# Side-chain replacements in a minibinder against a YokE-like PH domain

The target is an archaeal YokE-like PH domain-containing protein, possibly just one domain of it: MVEKEIMLACVPKAWYKLDEWFLFFTNKRAIAVKFMAWKSAMGGVVGLVGMHSDEQERKRIMTIQDPNYLLPKKGTFTIDYDGANEIFFKKALMGAKIIFTCSDGNKFTFAIDDKNYFNQAMAAVGPVLGSKLVTKK

The starting design is a 92-residue minibinder: SKIEREIEEILRRLDEALDRLDRLLKEAKKNPSPAIEKAIDTAEFTLKRLLDEYYDAAKELNLEKYGVAQVDDEQEDIALAIAYRFRKIKRQ

Co-folded model of the target and the binder:
Amino acid sequence: MVEKEIMLACVPKAWYKLDEWFLFFTNKRAIAVKFMAWKSAMGGVVGLVGMHSDEQERKRIMTIQDPNYLLPKKGTFTIDYDGANEIFFKKALMGAKIIFTCSDGNKFTFAIDDKNYFNQAMAAVGPVLGSKLVTKK
Amino acid sequence: SKIEREIEEILRRLDEALDRLDRLLKEAKKNPSPAIEKAIDTAEFTLKRLLDEYYDAAKELNLEKYGVAQVDDEQEDIALAIAYRFRKIKRQ
């Protein structure tokens, strides 16, 4: 029986390299979605509405519950939990970070602007990640 | 070492590219044009390429020194500071 993939949390304004991302966490993987790529894809229909506020668009994107809706979008990538050795939810004085250390040697560091979403995500994914979730080193 | 000098040069170029982007964005507010917009796009592409080069060089240094092709926390903090400067420049 195939376990249904469900959305557990979303962290907006996650910065990886020079871009703003959304980090969606499912019961199977993290899905990173680049905000500007999503805005560009929506611009033709939502262009006038999108000009009101980026924050309104962020809120709308955060309501997406179907991971399959995200996956085909340009600029989207995933980090399967099975392929991650450690997911470090690191709090620091100058900000929060979510750091994925993958078994293939890749490392993804997201700087998180909003600590409320960071905390909500940590709580929501803790049961699924188990020992892979690290909060102190 | 040779890799350490390479990293210093990449960081110098990143600093220069950020200053150039800042100047271009300020000029675009004063005198918008397609030419300035293209120069901004080029400057952003250059910044992204240089940051990738920084990560590659940092991994190479750590592979040589420690046998692990992975950036450490200090190297990552430098990259995050560069990204923060970029965000401030783009916001203003």
């Amino acid at each position: 029986m195939v376990e249904k993939e469900i959305m557990l949390a979303c962290v907006p304004k996650a910065w990886y390299k020079l871009d703003e991302w959304f980090l969606f966490f499912t019961n199977k993987r993290a899905i990173a979605v680049k905000f500007m790529a999503w805005k560009s894809a929506m611009g033709g229909v939502v262009g006038l509405v999108g000009m009101h506020s980026d924050e309104q668009e962020r809120k709308r994107i955060m309501t997406i519950q179907d991971p399959n809706y995200l996956l085909p979008k340009k600029g989207t990538f995933t980090i399967d939990y099975d392929g991650a050795n450690e997911i470090f939810f690191k709090k620091a004085l100058m900000g929060a970070k979510i750091i994925f250390t993958c078994s293939d040697g890749n490392k993804f560091t997201f700087a998180i602007d909003d600590k409320n979403y960071f905390n909500q995500a940590m709580a929501a994914v803790g049961p699924v990640l188990g020992s892979k979730l690290v909060t102190k080193k | 070492s040779k890799i350490e000098r390479e990293i210093e040069e990449i960081l110098r170029r990143l600093d220069e590219a950020l200053d150039r982007l800042d100047r271009l964005l300020k000029e675009a507010k004063k005198n918008p044009s397609p030419a300035i917009e293209k120069a901004i796009d080029t400057a952003e592409f250059t910044l992204k390429r240089l940051l990738d080069e920084y990560y590659d060089a940092a991994k190479e240094l750590n592979l040589e020194k420690y046998g692990v092709a992975q950036v450490d926390d200090e190297q990552e903090d430098i990259a995050l500071a560069i990204a923060y400067r970029f965000r401030k420049i783009k916001r203003q």

The site on the target is mostly strand. One part includes Trp15, Tyr16, Asp19 and Lys34, with Lys17 and Leu18 in a loop. The other includes Lys97, Thr101, Cys102, Gly105, Asn106, Lys107, Thr109 and Ala111, with Asp113 in a loop. The binder faces it with helix 2, helix 3 and the loop between them.

All structures and outcomes here are computed predictions, untested by experiment. Each round alters the working design, meaning the best binder so far, and is compared with it.

## Round 1: Glu76Asp

Problem: What follows from Glu76Asp in the binder's helix 3?

Solution: Predicted affinity increases, and Asp76 enters the working design. Like the glutamate, it rests against the target's Thr109 and hydrogen-bonds to it. The contacts do not explain the gain, though a shorter side chain may fit here with less loss of freedom.

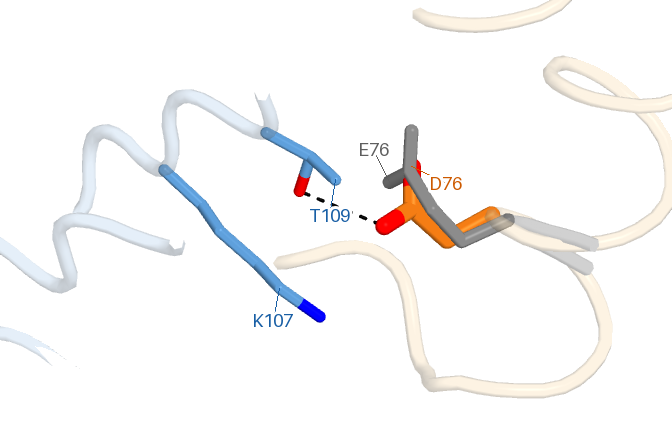
Glu76Asp beside the target's Lys107 and Thr109, with the old side chain gray, the new one orange and target residues blue. Only one of the repeated predictions is pictured each time, with dashes for its possible hydrogen bonds; a bond that most other predictions lack is treated as absent in the text.

## Round 2: Lys48Arg, Val71Ile, Ala83Gly

Problem: How does the binder fare with Lys48Arg in helix 2, Val71Ile in the loop and Ala83Gly in helix 3?

Solution: The set is predicted to strengthen binding, and all three are carried forward. Arg48 preserves the lysine's contact with the target's Leu18 and salt bridge to Asp19, though it nears the like-charged Lys34. Ile71 keeps the backbone hydrogen bond to the target's Lys107 and now also nestles against that residue. Position 83 only grazes the target's Lys17 and Leu18, before and after. The added packing is a plausible cause, but no replacement is isolated.

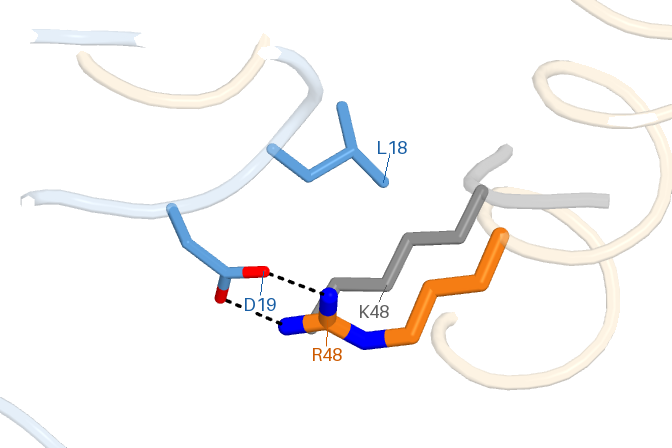
Lys48Arg with the target's Leu18 and Asp19.

## Round 3: Tyr55Trp, Ala69Glu, Phe86Gln

Problem: What is the effect of Tyr55Trp in helix 2, Ala69Glu in the loop and Phe86Gln in helix 3?

Solution: Predicted affinity decreases sharply, so the working design stands. Tyr55 lies against the target's Lys17, whereas the bulkier tryptophan finds no lasting partner. Glu69 gives up the alanine's faint contact with the target's Gly105. Gln86 still meets the target's Leu18, but offers a polar amide to a hydrophobic side chain.

Elsewhere, the binder's Gln70 loses its hydrogen bond to the target's Gly105 backbone, Ile71 its packing with Lys107, and Arg48 its proximity to Lys34. A new salt bridge from the binder's Arg91 to the target's Asp113 evidently cannot compensate.

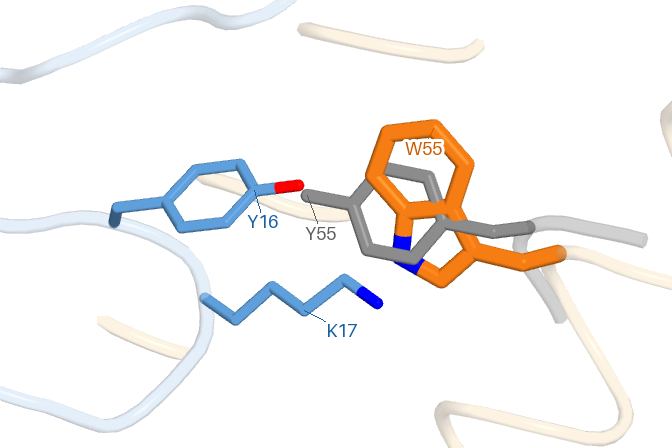
Tyr55Trp with the target's Tyr16 and Lys17.

## Round 4: Glu16Gln

Problem: Does Glu16Gln in helix 1 alter the prediction?

Solution: It is predicted to be tolerated, with no clear gain, so Glu16 stays. Neither side chain makes lasting contact with the target, which probably explains why removing the charge matters little.

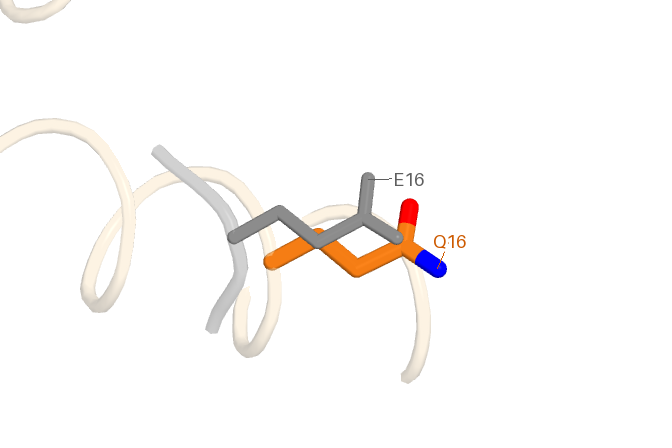
Glu16Gln, with no target residue near enough to draw.

## Round 5: Asp77Tyr, Phe86Ile, Arg87Tyr

Problem: What happens when helix 3 takes Asp77Tyr, Phe86Ile and Arg87Tyr?

Solution: The combination is predicted to be severely damaging and is discarded. The variant cannot be placed reliably, so only the old contacts are informative. Asp77 forms a salt bridge with the target's Lys97, Phe86 covers its Leu18, and Arg87 lies against its Trp15 while pairing with Asp113. Tyrosines cannot supply those charges, a likely cost, although the blame cannot be divided.

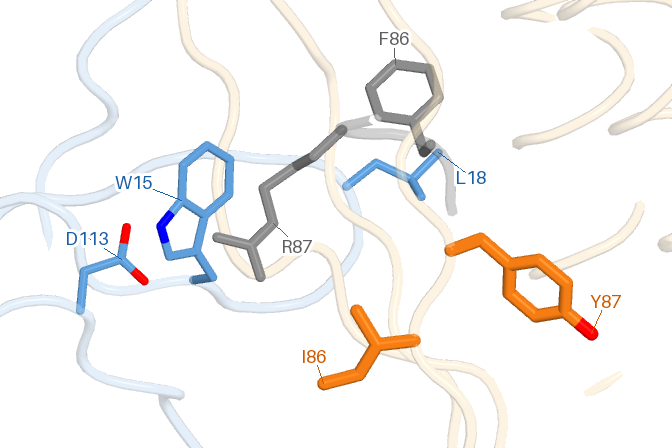
Arg87Tyr and Phe86Ile laid onto the working design's pose, with the target's Trp15, Leu18 and Asp113.

## Round 6: Ile3Thr

Problem: What does Ile3Thr do at the start of helix 1?

Solution: Predicted affinity is essentially unchanged, and Ile3 remains. Neither isoleucine nor the more polar threonine engages the target, so the interface has little reason to respond.

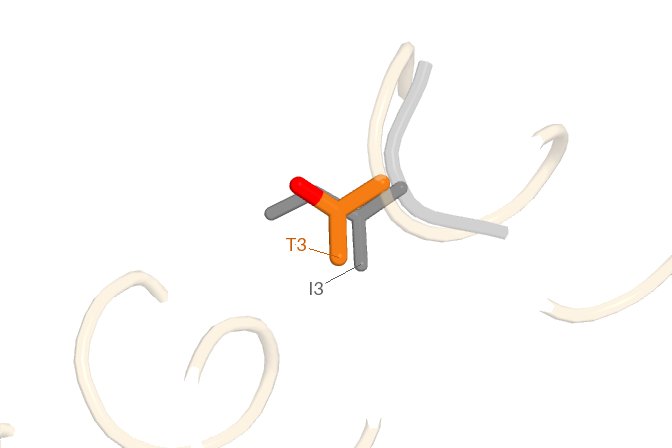
Ile3Thr, with no target residue within drawing range.

## Round 7: Tyr55His, Asp72Arg, Asp76Asn

Problem: How do Tyr55His in helix 2, Asp72Arg in the loop and Asp76Asn in helix 3 act together?

Solution: The variant is far inferior by the score, and none is kept. Local contacts look much the same: His55 meets the target's Lys17, Arg72 skims its Lys107, and Asn76 retains the packing and hydrogen bond with its Thr109. The binder's Gln70, however, loses its bond to the target's Gly105, while the binder's Lys59 gains one to the target's Asn106. Removing acids and adding an arginine may suit this lysine-rich surface poorly.

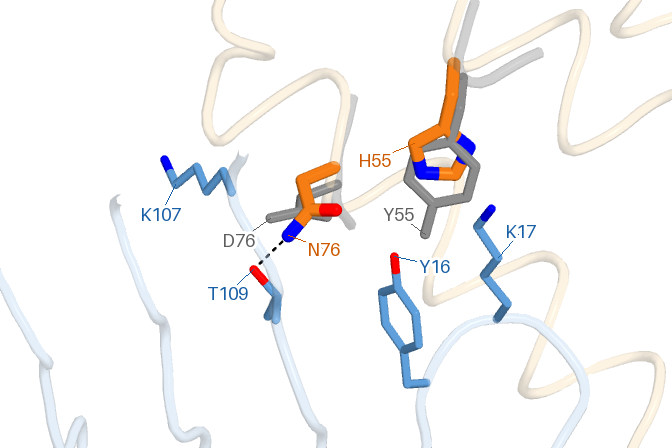
Asp76Asn and Tyr55His with the target's Tyr16, Lys17, Lys107 and Thr109.

## Round 8: Gln70Phe

Problem: What comes of Gln70Phe in the loop?

Solution: It is predicted to weaken binding greatly, so Gln70 stays. The glutamine hydrogen-bonds to the target's Gly105 backbone and leans on Lys107; with phenylalanine, no dependable binding arrangement emerges. The ring cannot make that bond and may also be too bulky. This lone replacement shows that position 70 is sensitive in its own right.

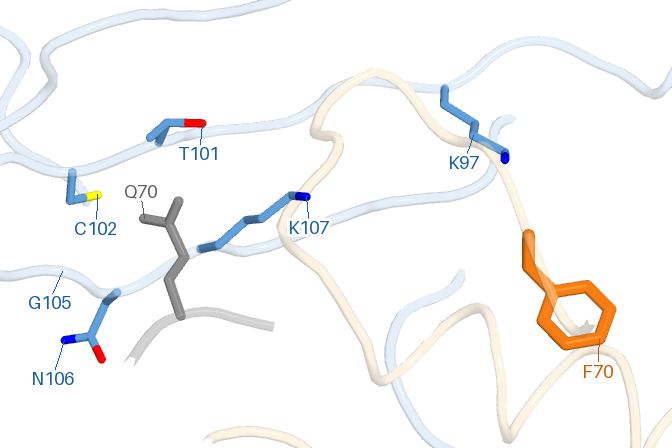
Gln70Phe laid onto the working design's pose, with the target's Lys97, Thr101, Cys102, Gly105, Asn106 and Lys107.

## Round 9: Ile36Val

Problem: How does Ile36Val in helix 2 compare?

Solution: The two are about level by the score, and Ile36 is retained. Neither residue has a regular partner on the target, and the helix apparently accommodates the loss of a methyl group.

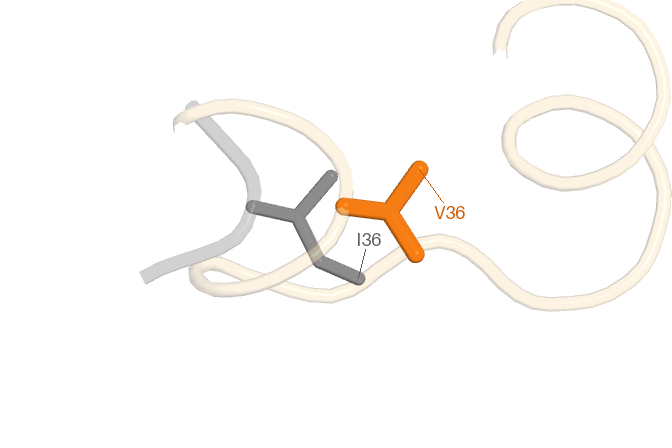
Ile36Val, with no target residue close enough to show.

## Round 10: Tyr55Gln, Ile71Asp, Leu80Glu

Problem: What results from Tyr55Gln in helix 2, Ile71Asp in the loop and Leu80Glu in helix 3?

Solution: Predicted affinity decreases steeply, and the set is dropped. Gln55 only brushes the target's Lys17. Asp71 still touches the target's Lys107 but loses the backbone hydrogen bond. Leu80 sits against the target's Lys97 and Thr109; Glu80 keeps only Lys97, adding a salt bridge to it.

The hydrogen bonds from the binder's Gln70 and Asp76 also vanish, and Arg48 no longer lies near the target's Lys34. Extra acids do not automatically help near lysines, perhaps because lysine's hydrocarbon stem also favors nonpolar neighbors.

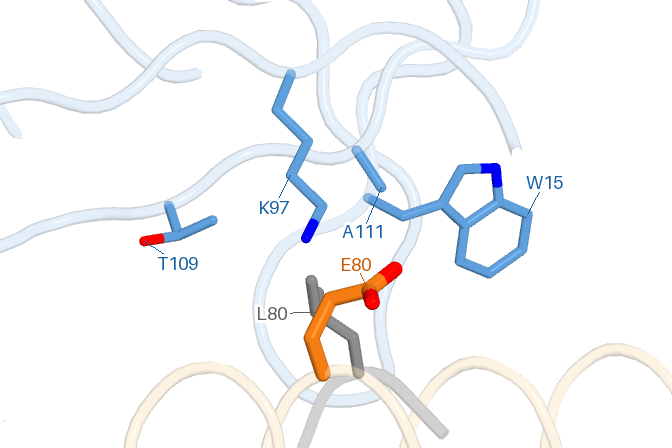
Leu80Glu with the target's Trp15, Lys97, Thr109 and Ala111.

## Round 11: Arg87Pro

Problem: What is the consequence of Arg87Pro in helix 3?

Solution: The replacement is predicted to be highly damaging, and Arg87 remains. The variant's position on the target becomes uncertain. Proline can reproduce neither the arginine's reach across the target's Trp15 nor its salt bridge to Asp113. It also lacks the backbone NH that a helix uses, so lost contacts and a distorted helix may both contribute.

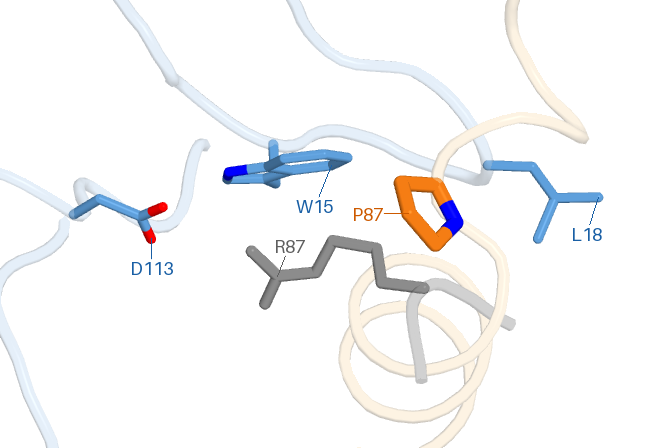
Arg87Pro laid onto the working design's pose, with the target's Trp15, Leu18 and Asp113.

## Round 12: Phe86Val

Problem: How does the design respond to Phe86Val in helix 3?

Solution: Predicted affinity decreases, so Phe86 is kept. The ring rests on the target's Leu18, which valine scarcely reaches, and the binder's Ile71 also loses its packing with the target's Lys107. Hydrophobic character alone seems insufficient without size. The glutamine and isoleucine tried here also fare poorly, though alongside other replacements.

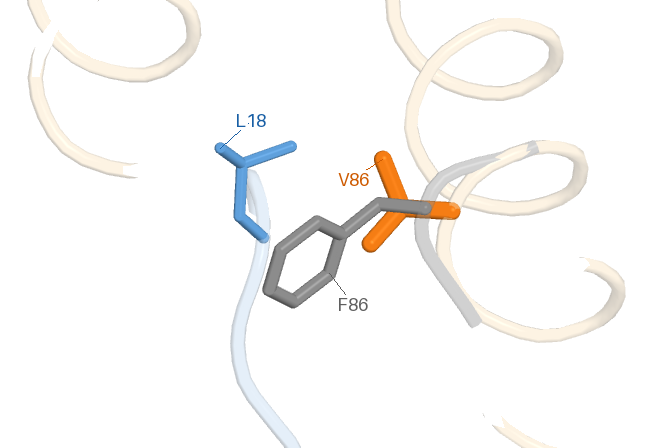
Phe86Val with the target's Leu18.

## Round 13: Ile71Pro

Problem: What does Ile71Pro change in the loop?

Solution: It is predicted to weaken binding and is not adopted. The backbone hydrogen bond to the target's Lys107 survives, presumably through the binder's carbonyl, but the packing against that lysine disappears. The binder's Arg48 also ceases to approach the target's Lys34. The result suggests that isoleucine's side chain contributes, although proline's backbone constraint could matter too.

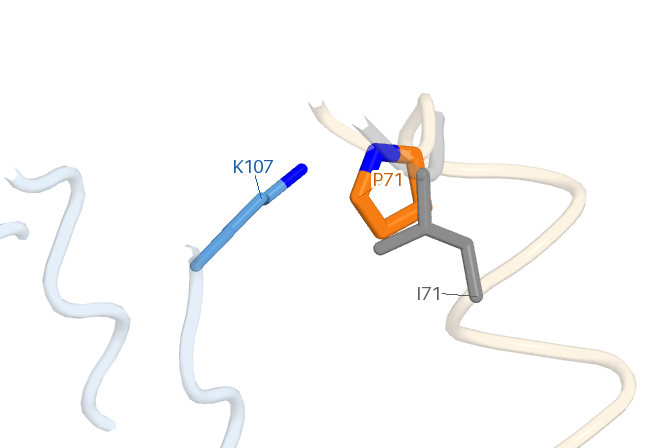
Ile71Pro with the target's Lys107.

## Round 14: Lys59Gln, Gln70Leu, Asp73Leu

Problem: Where do Lys59Gln in helix 2, Gln70Leu in the loop and Asp73Leu in helix 3 leave the design?

Solution: They leave it much inferior by the score, and are set aside. No trustworthy complex is modelled. In the working design, Lys59 hardly reaches the target's Asn106, but Gln70 bonds to its Gly105 backbone and Asp73 forms a salt bridge with its Lys107. Leucine can make neither polar interaction. This agrees with round 8 without isolating a cause.

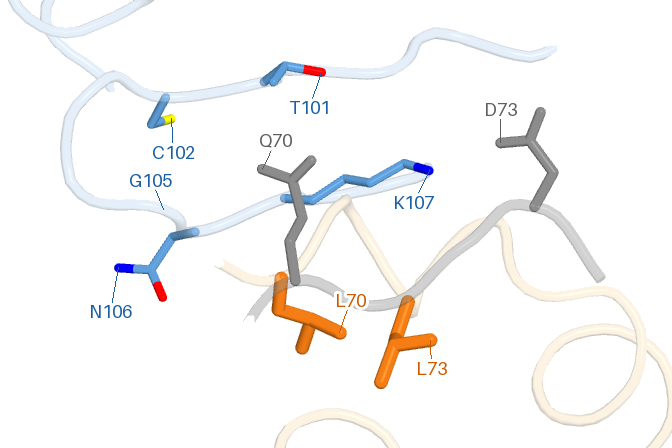
Gln70Leu and Asp73Leu laid onto the working design's pose, with the target's Thr101, Cys102, Gly105, Asn106 and Lys107.

## Round 15: Asp73Asn, Leu80Met, Arg87Lys

Problem: How does helix 3 fare with Asp73Asn, Leu80Met and Arg87Lys?

Solution: Together they are predicted to weaken binding substantially, and the working design is unchanged. Asn73 reduces the salt bridge with the target's Lys107 to a hydrogen bond. Met80 keeps the target's Thr109 but trades Lys97 for Ala111. Lys87 preserves the arginine's contacts with the target's Trp15 and Asp113. The binder's Gln70 again loses its bond to the target's Gly105. Individually conservative replacements can apparently add up to a large cost.

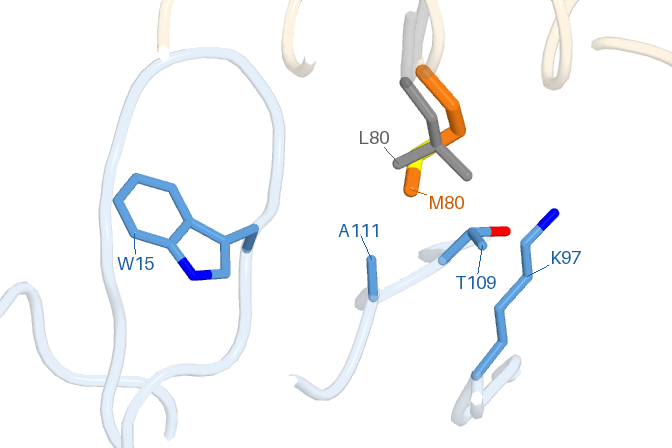
Leu80Met with the target's Trp15, Lys97, Thr109 and Ala111.

## Round 16: Leu80Arg

Problem: What is the outcome of Leu80Arg in helix 3?

Solution: Predicted affinity decreases by a wide margin, so Leu80 stays. Arginine touches the target's Thr109 and hydrogen-bonds to its backbone, but abandons Lys97, possibly through charge repulsion. As in round 7, the binder's Lys59 gains a bond to the target's Asn106 while Gln70 loses its bond to Gly105. Of the residues tried at position 80, only leucine spans both Lys97 and Thr109, which may be its advantage.

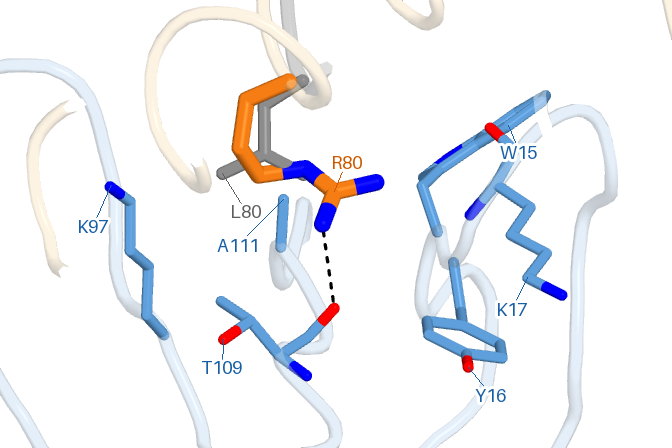
Leu80Arg with the target's Trp15, Tyr16, Lys17, Lys97, Thr109 and Ala111.

## Round 17: Asp76Ala

Problem: What follows from Asp76Ala in helix 3?

Solution: Alanine is predicted to be tolerated but not advantageous, so Asp76 remains. It loses the hydrogen bond to the target's Thr109 while staying in contact with it, and the binder's Leu80 additionally reaches the target's Ala111. The bond therefore seems dispensable, or else offset by the new packing and alanine's preference for helices.

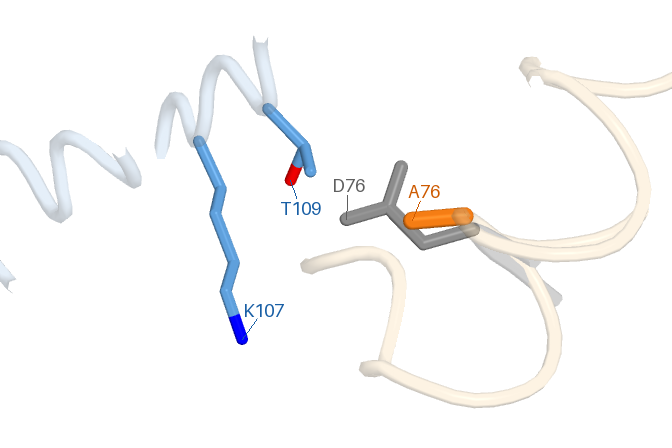
Asp76Ala with the target's Lys107 and Thr109.

## The resulting design

The best design overall comes from round 2 and carries Lys48Arg, Val71Ile, Glu76Asp and Ala83Gly. It is far superior to the start by the score, and its interface is predicted with confidence.

Its sequence is: SKIEREIEEILRRLDEALDRLDRLLKEAKKNPSPAIEKAIDTAEFTLRRLLDEYYDAAKELNLEKYGVAQIDDEQDDIALAIGYRFRKIKRQ

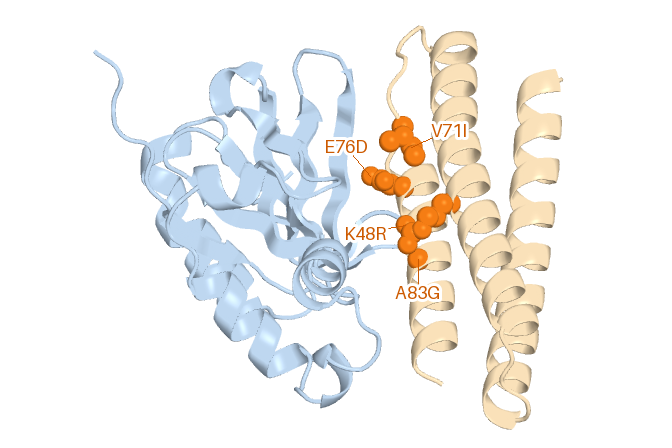
The whole final complex, with the target pale blue, the binder pale orange and side chains that differ from the start as orange spheres.

## What this target wants from a binder

Around the target's Lys17 and Leu18, the predictions favor substantial hydrophobic or aromatic side chains: the binder's Leu51, Tyr55 and Phe86. Complementary charges accompany them, with Asp52 meeting the target's Lys17, Arg48 its Asp19, and Arg87 its Asp113 while covering Trp15. The evidence for Tyr55 comes only from combined replacements, and Leu51 and Asp52 are never varied.

Along the target's strands, the predictions favor a polar Gln70 that reaches the Gly105 backbone, Ile71 against Lys107, and Leu80 across Lys97 and Thr109. The acids Asp73 and Asp77 pair with the target's Lys107 and Lys97, though neither is tested alone. Position 76 does well with a small side chain, either aspartate or alanine.

The predictions disfavor nonpolar residues at 70, proline at 71 or 87, a small side chain at 86, and arginine at 80. Every variant with an interpretable pose that loses Gln70's hydrogen bond fares far worse, even when it gains another hydrogen bond or a salt bridge, so preserving the existing fit appears more valuable than adding contacts.